The site on this target, a Sel1 repeat family protein from a Rhodospirillales bacterium, poses a problem of mixed chemistry. Its helices display greasy side chains right beside lysines, arginines and glutamates. A binder has to cover the nonpolar surface while keeping company with those charges, which are costly to take out of water.

Target sequence: MDRGPDSRLILASTRLGRMHMTNPDTAYSKIRSAAEQGDAAAQSDLSVMLSKGYGAPRNYKLAFSWCKLSAVQGNARAQCNLGVKYYEGKGVEKDYVRAHMWLNISARNGVEGALRLQQVVAKMMSHTQIEKAQDWAGECIKKNYKGF

Starting binder, an 86-residue minibinder: MTEEEFEKLVEQIENPEVREAVKILEKSPPESLELYLKAAIEGKLKLPPDDDPDAEVPSSLTYAMYLEEYVEKLKKKKSSSSDEEQ

The two are predicted to dock like this:
């Protein structure tokens, strides 16, 4: 789609899907190795691959774990994806407050579309839950993304 | 709109991801919700495929964003073309 928010989010998945089609075992191995060495971008990519089953069987719990490691290192796309995982409850217990919080943080870090996603998620939340998520976003940033 | 009326209209939506998108928006003001349901049933939105293996965001969230944006545009058009703002 040519409407801003989705085009940025789709690009990472399209890139990984193309790599998988071309060199499935090699792509996964290289990304996993870099992720294990602490590369935040590789951790984000590995999370997407595990969520989609590119190069390894789909594993939502493992995808969540890698996504969180990347998000805690400040990777803004991983912060957005972490919010989506909390919204879906895939690999982690569903939690709209944390979903809203991470989408807020991602939007602040410049991910196009994260603000609109946050607004859609907010429609499923009470005012008290939204206020809590906003407060937690501020605290999370102060703690360098730790403790949430 | 009653919960029974809402569920009846939601069943008319053929695409299950669009159904879920409307459910995400269920607590919207009644006038907006009616527009979401109308747009979803009539199929007026050009939506990306719901089986795209490269999508990182669930189709239902994407479709909810598209429905909301569409209705926002309808409300702006209705407001700007109306003589009855009062």
């Amino acid at each position: 789609m040519d409407r801003g928010p989705d085009s940025r989010l789709i690009l990472a998945s399209t890139r990984l899907g193309r790599m998988h089609m071309t060199n499935p075992d090699t792509a996964y191995s290289k990304i996993r190795s870099a992720a294990e060495q602490g590369d935040a971008a590789a951790q984000s990519d590995l999370s997407v691959m595990l969520s989609k089953g590119y190069g390894a069987p789909r594993n939502y719990k493992l995808a969540f774990s890698w996504c969180k490691l990347s998000a805690v290192q400040g990777n803004a796309r991983a912060q957005c994806n972490l919010g989506v995982k909390y919204y879906e409850g895939k690999g982690v217990e569903k939690d709209y407050v944390r979903a809203h919080m991470w989408l807020n943080i991602s939007a602040r870090n410049g991910v196009e579309g994260a603000l609109r996603l946050q607004q859609v998620v907010a429609k499923m939340m009470s005012h008290t839950q939204i206020e809590k998520a906003q407060d937690w976003a501020g605290e999370c940033i102060k703690k360098n993304y730790k403790g949430f | 709109m009653t919960e029974e009326e809402f569920e009846k209209l939601v069943e008319q939506i053929e695409n299950p991801e669009v159904r879920e998108a409307v459910k995400i928006l269920e607590k919207s003001p009644p006038e907006s919700l009616e527009l979401y349901l109308k747009a979803a049933i009539e199929g007026k939105l050009k939506l990306p495929p719901d089986d795209d293996p490269d999508a990182e965001v669930p189709s239902s969230l994407t479709y909810a964003m598209y429905l909301e944006e569409y209705v926002e545009k309808l409300k702006k058009k209705k407001s700007s073309s109306s003589d009855e703002e009062q």

All structures and binding effects described here are computed, and none is measured.

In the starting model, the binder's second helix rests I24 and L25 against target M124 and K123. A binder loop, including residues 55 to 58, runs past target V48, K52, E88 and L117. The binder's fourth helix brings L61, M65 and E68 to the target's Y87, R116, L117, V120 and K123. Each mutant is built on, and compared with, the best design so far, called the reference.

## L25A

L25, in the binder's second helix, leans against target K123. Cutting it back to alanine gives a mutant that is predicted to bind worse. No reliable bound arrangement emerges, so its contacts are unknown. A lysine has a long hydrocarbon stem, and alanine is probably too short to cover it as leucine does. The starting design remains the reference.

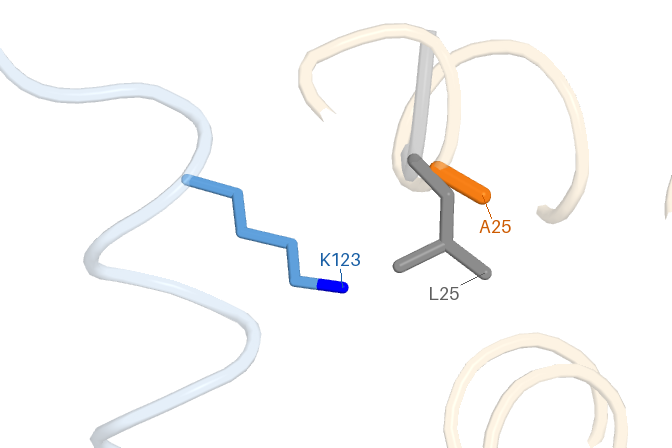
L25A beside target K123, with the old side chain in gray, the new one in orange and target residues in blue. The close-ups each come from a single predicted structure, whose polar contacts are dashed; the text goes by what most predictions agree on, which may be fewer bonds.

## L45I and A55G

Both mutations fall in binder loop positions. L45 has no lasting contact with the target, while A55 hydrogen-bonds through its backbone to target K52. Together they appear, in the prediction, to improve binding greatly, and this mutant becomes the reference.

I45 still makes no stable contact, and G55 keeps the backbone bond. The binder shifts, however, bringing its P53 against target R77 and its D54 against target V48, with a hydrogen bond from D54 to target N81. Glycine allows backbone angles that alanine resists, which may let the loop settle closer. Neither mutation is tested alone, so the credit belongs to the pair.

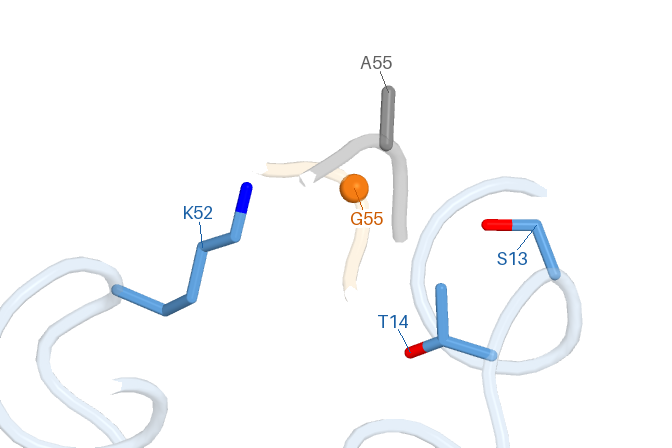
A55G with target S13, T14 and K52.

## M65D

M65, in the binder's fourth helix, lies against target R116 and L117. Were the binder to take on aspartate here, the expected result would be a large loss of binding. The modelling finds no convincing placement for this mutant. A negative charge might seem a good match for the arginine, but aspartate is short, poor in helices and unable to replace methionine's nonpolar surface. The reference keeps M65.

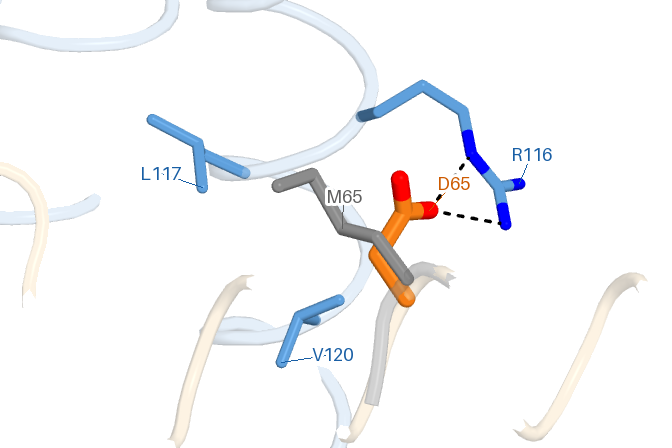
M65D with target R116, L117 and V120.

## E56D

Binder loop residue E56 touches target V48 and N81 and forms a salt bridge with target K85. Aspartate keeps the charge but is one methylene shorter. Predicted affinity is severely compromised, and the mutation is dropped.

D56 still pairs with K85, and it hydrogen-bonds to target S51 and, through the backbone, to N81. But the binder moves. Its P53 leaves target R77, and its D54 gives up V48 and N81 for a salt bridge with target R15, while P58 meets target V84. The shorter side chain probably drags the loop out of position to reach its partner.

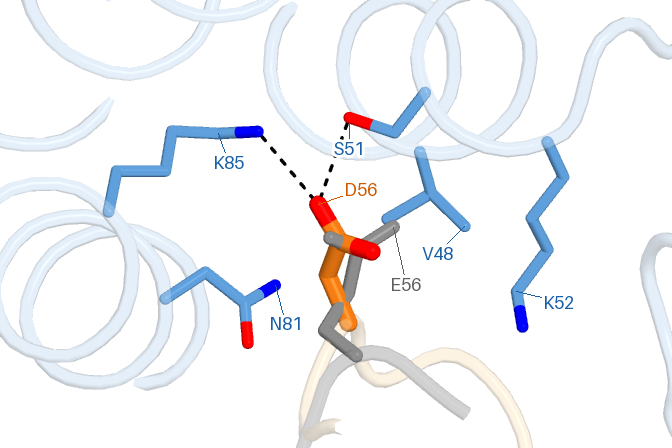
E56D among target V48, S51, K52, N81 and K85.

## L25V and P53D

This mutant shortens binder L25, which contacts target K123, and replaces the loop proline that rests on target R77. The prediction is that it binds much worse, so the reference stands.

V25 still reaches K123. D53 turns to target T14 and R15, making a salt bridge with R15 and hydrogen bonds to the backbone of R15 and L16. In the shifted complex, binder D54 loses target V48 and N81, and G55 loses target K52. The new polar contacts seem a poor trade for the old loop arrangement, although the valine may share the blame.

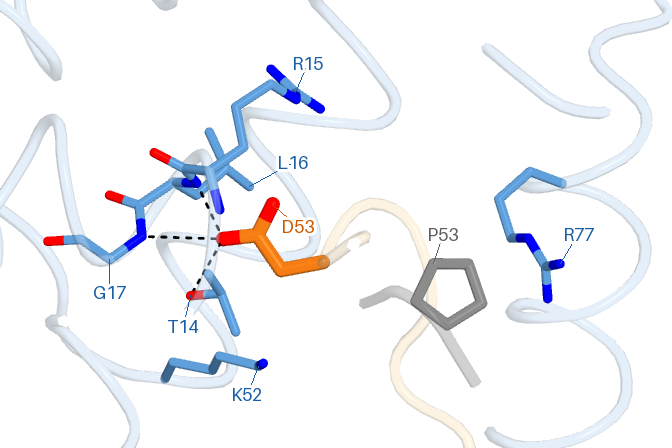
P53D with target T14, R15, L16 and R77.

## D51I

D51, in the binder loop, touches target E112 and G113 and forms a salt bridge with target R116. In the calculation, isoleucine appears to have essentially no effect on binding. I51 gives up the salt bridge and lies against target G113 and L117. Nonpolar contact plausibly makes up for an ion pair whose value is limited by surrounding water. With no clear gain, the reference keeps D51.

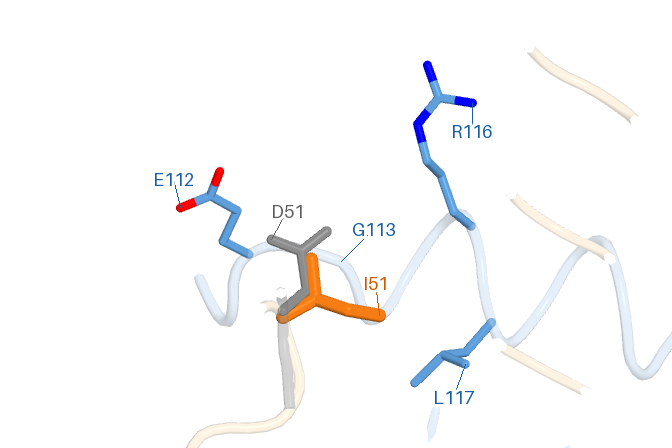
D51I near target E112, G113, R116 and L117.

## P53Q

Here the binder's P53, which sits against target R77, is changed alone to a neutral, flexible glutamine. The modelled result is a large loss of binding. Q53 only grazes target L11, the binder shifts, and its D54 again loses target V48 and N81. Proline's ring restricts the backbone, so it may be holding its neighbor in place as well as covering the arginine. The proline stays.

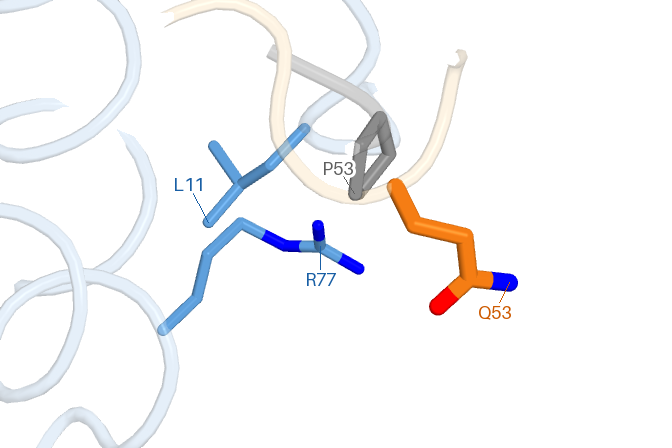
P53Q with target L11 and R77.

## P53R

The same binder proline, next to target R77, now becomes arginine. Computed affinity falls sharply, and the reference is unchanged.

R53 finds no consistent partner. As the binder moves, its E68 gains contact with target K123, but D54 and G55 lose their hold on target V48, N81 and K52. Repulsion from R77 could contribute, yet negative, neutral and positive replacements all disturb the same stretch of loop. The simpler inference is that the loop depends on proline's shape.

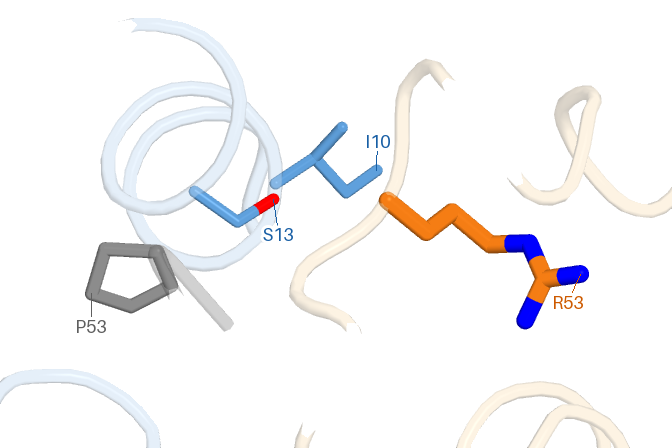
P53R with target I10 and S13, the old binder laid onto the new pose.

## L61F

L61, in the binder's fourth helix, nestles among target Y87, L117 and V120. Phenylalanine is also hydrophobic, but larger and flat. This mutant is predicted to bind far worse and is set aside. It yields no trustworthy complex, so the explanation is tentative: a rigid ring may not fit a hollow that suits leucine's branched tip.

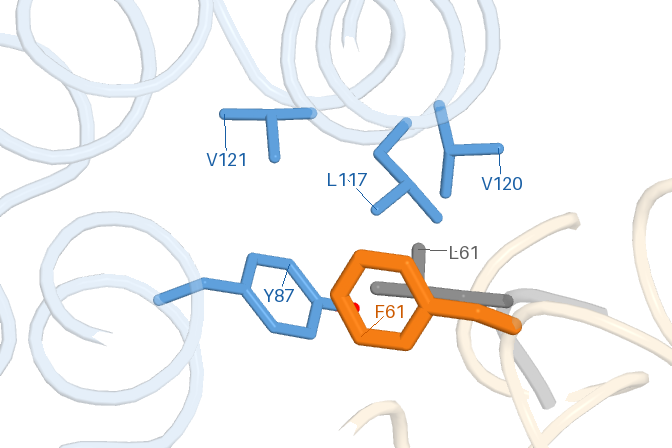
L61F with target Y87, L117, V120 and V121.

## M65Y

Binder M65, lying across target R116 and L117, is replaced by tyrosine. The mutation appears to improve modelled binding, and this mutant is the new reference.

Y65 contacts target R116 and V120. Elsewhere, binder P58 trades target Y87 for V84, binder E69 loses a salt bridge with R116, and binder D54 comes near the like charge of target D45. The gain despite those apparent costs suggests that a broad ring covers the arginine and valine well. That also fits the earlier result with aspartate, which offers little such surface.

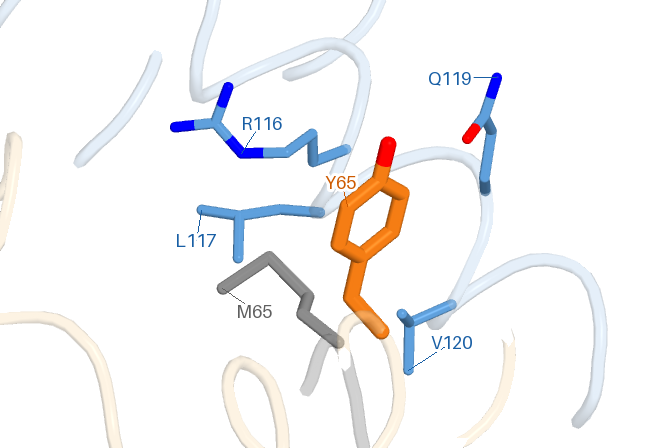
M65Y against target R116, L117, Q119 and V120.

## E56F and A64V

Binder E56 contacts target V48 and N81 and pairs with K85, while A64, in the binder's fourth helix, touches target V120. Were both to become bulkier hydrophobic residues, the expected result would be a steep drop in binding.

The binder adopts a different pose, with F56 against target R77, C80, G113 and L117, and V64 just brushing target R116 and V120. The lost salt bridge could be responsible, as could crowding by valine, and this mutant cannot separate the two. Neither mutation is kept.

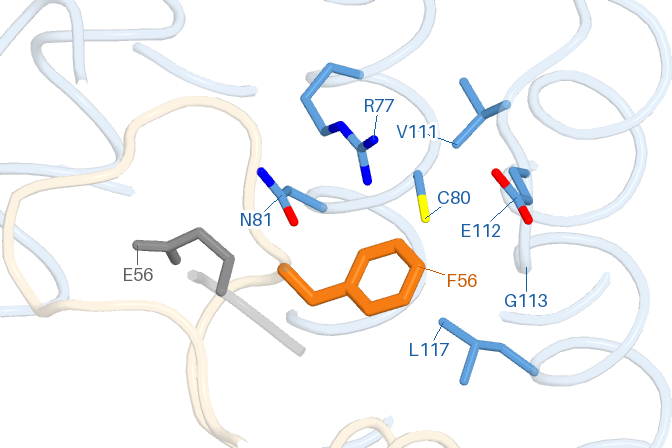
E56F with target R77, C80, G113 and L117.

## L61Y

Tyrosine now replaces binder L61 in its niche among target Y87, L117 and V120. Predicted affinity is heavily compromised, and no dependable binding mode is found. As with phenylalanine, the ring is probably the wrong shape, and its hydroxyl would also need a partner in a largely nonpolar place. L61 is retained.

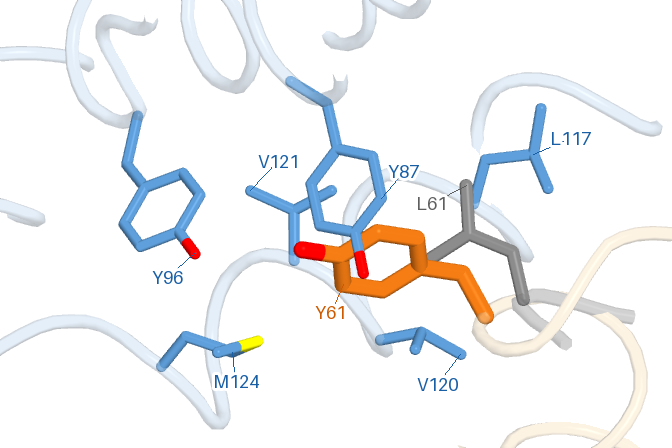
L61Y with target Y87, L117, V120 and M124, the mutant laid onto the earlier design's pose.

## D51P and D54E

In the current reference, binder D51 has a backbone hydrogen bond to target R77 and a salt bridge with R116. Binder D54 touches target V48 and R77, hydrogen-bonds to N81 and sits near D45. With proline at 51 and glutamate at 54, the binder is expected to bind much worse, and the pair is discarded.

The complex is too uncertain to read contacts from. Since isoleucine was tolerated at 51, losing that charge is unlikely to be the whole story. Proline may distort the loop, or the longer glutamate may overshoot N81.

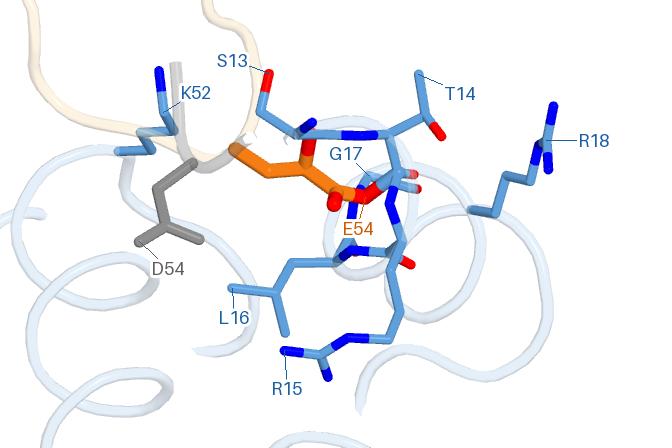
D54E near target T14, R15, L16 and K52.

## E68M

E68, in the binder's fourth helix, forms a salt bridge with target K123. Methionine appears to improve computed binding, and this mutant takes over as the reference. M68 lies against both target V120 and K123. It probably extends the hydrophobic patch around binder L61 and Y65, covering the lysine's stem while leaving its charged tip to water.

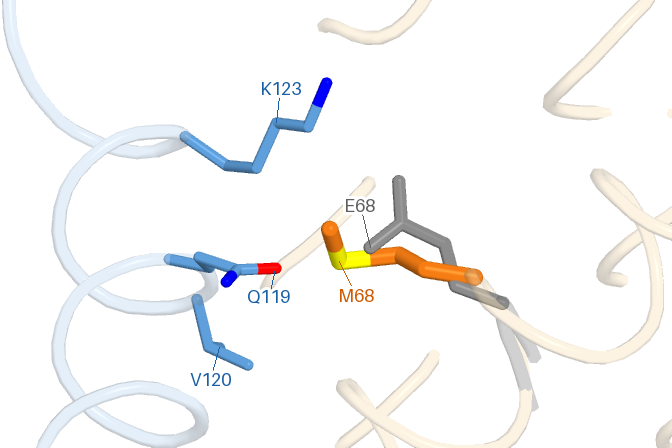
E68M with target Q119, V120 and K123.

## L61N

Binder L61, still enclosed by target Y87, L117 and V120, becomes asparagine, which is similar in outline but polar. The predicted result is a major loss of binding, with no credible docked structure. Burying an amide among these side chains would likely leave its hydrogen bonds unsatisfied. Taken with the aromatic mutants, this suggests that both shape and hydrophobicity matter here, and leucine stays.

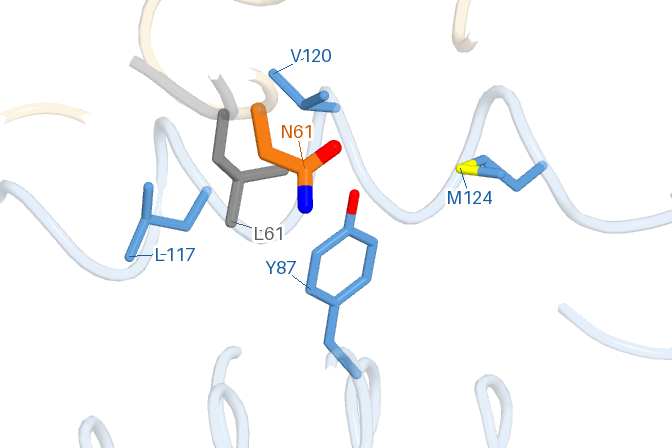
L61N with target Y87, L117, V120 and M124, the mutant laid onto the earlier design's pose.

## G55S

Binder G55, whose backbone hydrogen-bonds to target K52, becomes serine. Modelled affinity is reduced, and the mutation is not carried forward.

The backbone bond survives, but the surrounding loop changes partners. Binder D51, P53 and D54 lose target R116, R77 and V48, respectively. Instead, binder D52 pairs with target R77, P53 meets T14, and D54 meets L16. Even a small side chain at 55 seems to alter the loop's path, consistent with the earlier gain when glycine arrived alongside I45.

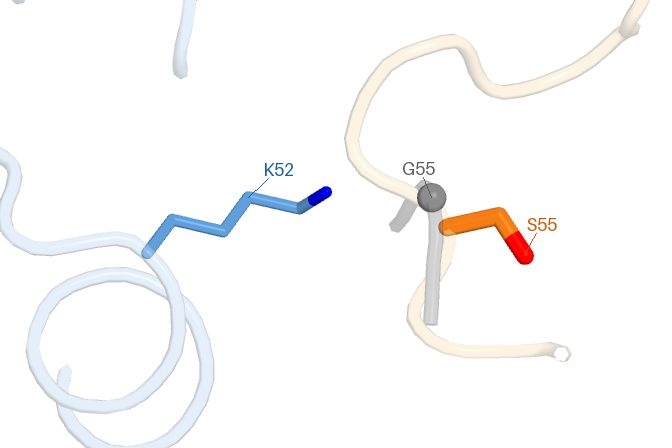
G55S beside target K52.

## What the target asks of a binder

The best design overall carries L45I, A55G, M65Y and E68M. It is predicted to bind far better than the start, and its interface is modelled with confidence.

Final sequence: MTEEEFEKLVEQIENPEVREAVKILEKSPPESLELYLKAAIEGKIKLPPDDDPDGEVPSSLTYAYYLMEYVEKLKKKKSSSSDEEQ

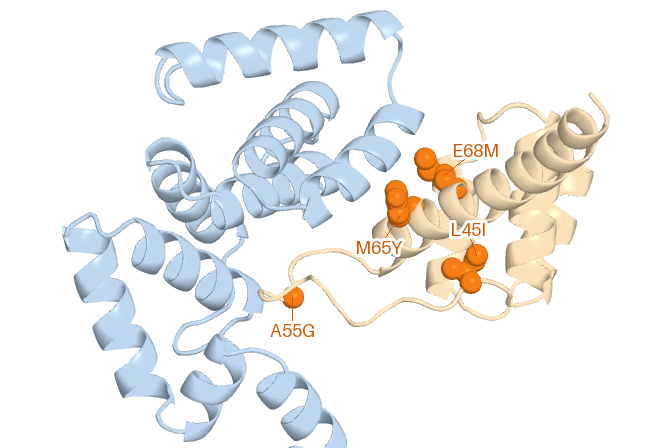
The final complex, with the target in pale blue, the binder in pale orange and the side chains that differ from the start as orange spheres.

The predictions favor a continuous, mostly nonpolar face over target Y87, L117 and V120 and the stems of R116 and K123. Binder position 61 prefers leucine to either aromatic rings or a polar amide. Tyrosine suits 65 and methionine suits 68, with alanine retained at 64 and leucine at 25 to reach target K123.

In the binder loop, they favor a precise shape: proline at 53 against target R77, aspartate at 54 beside N81, glycine at 55 by K52, and a full-length glutamate at 56 for K85. Position 51 accepts either aspartate or isoleucine. The changes to avoid are those that reroute this loop, trim position 25 to alanine, or put a short acid at 65 merely because an arginine lies nearby.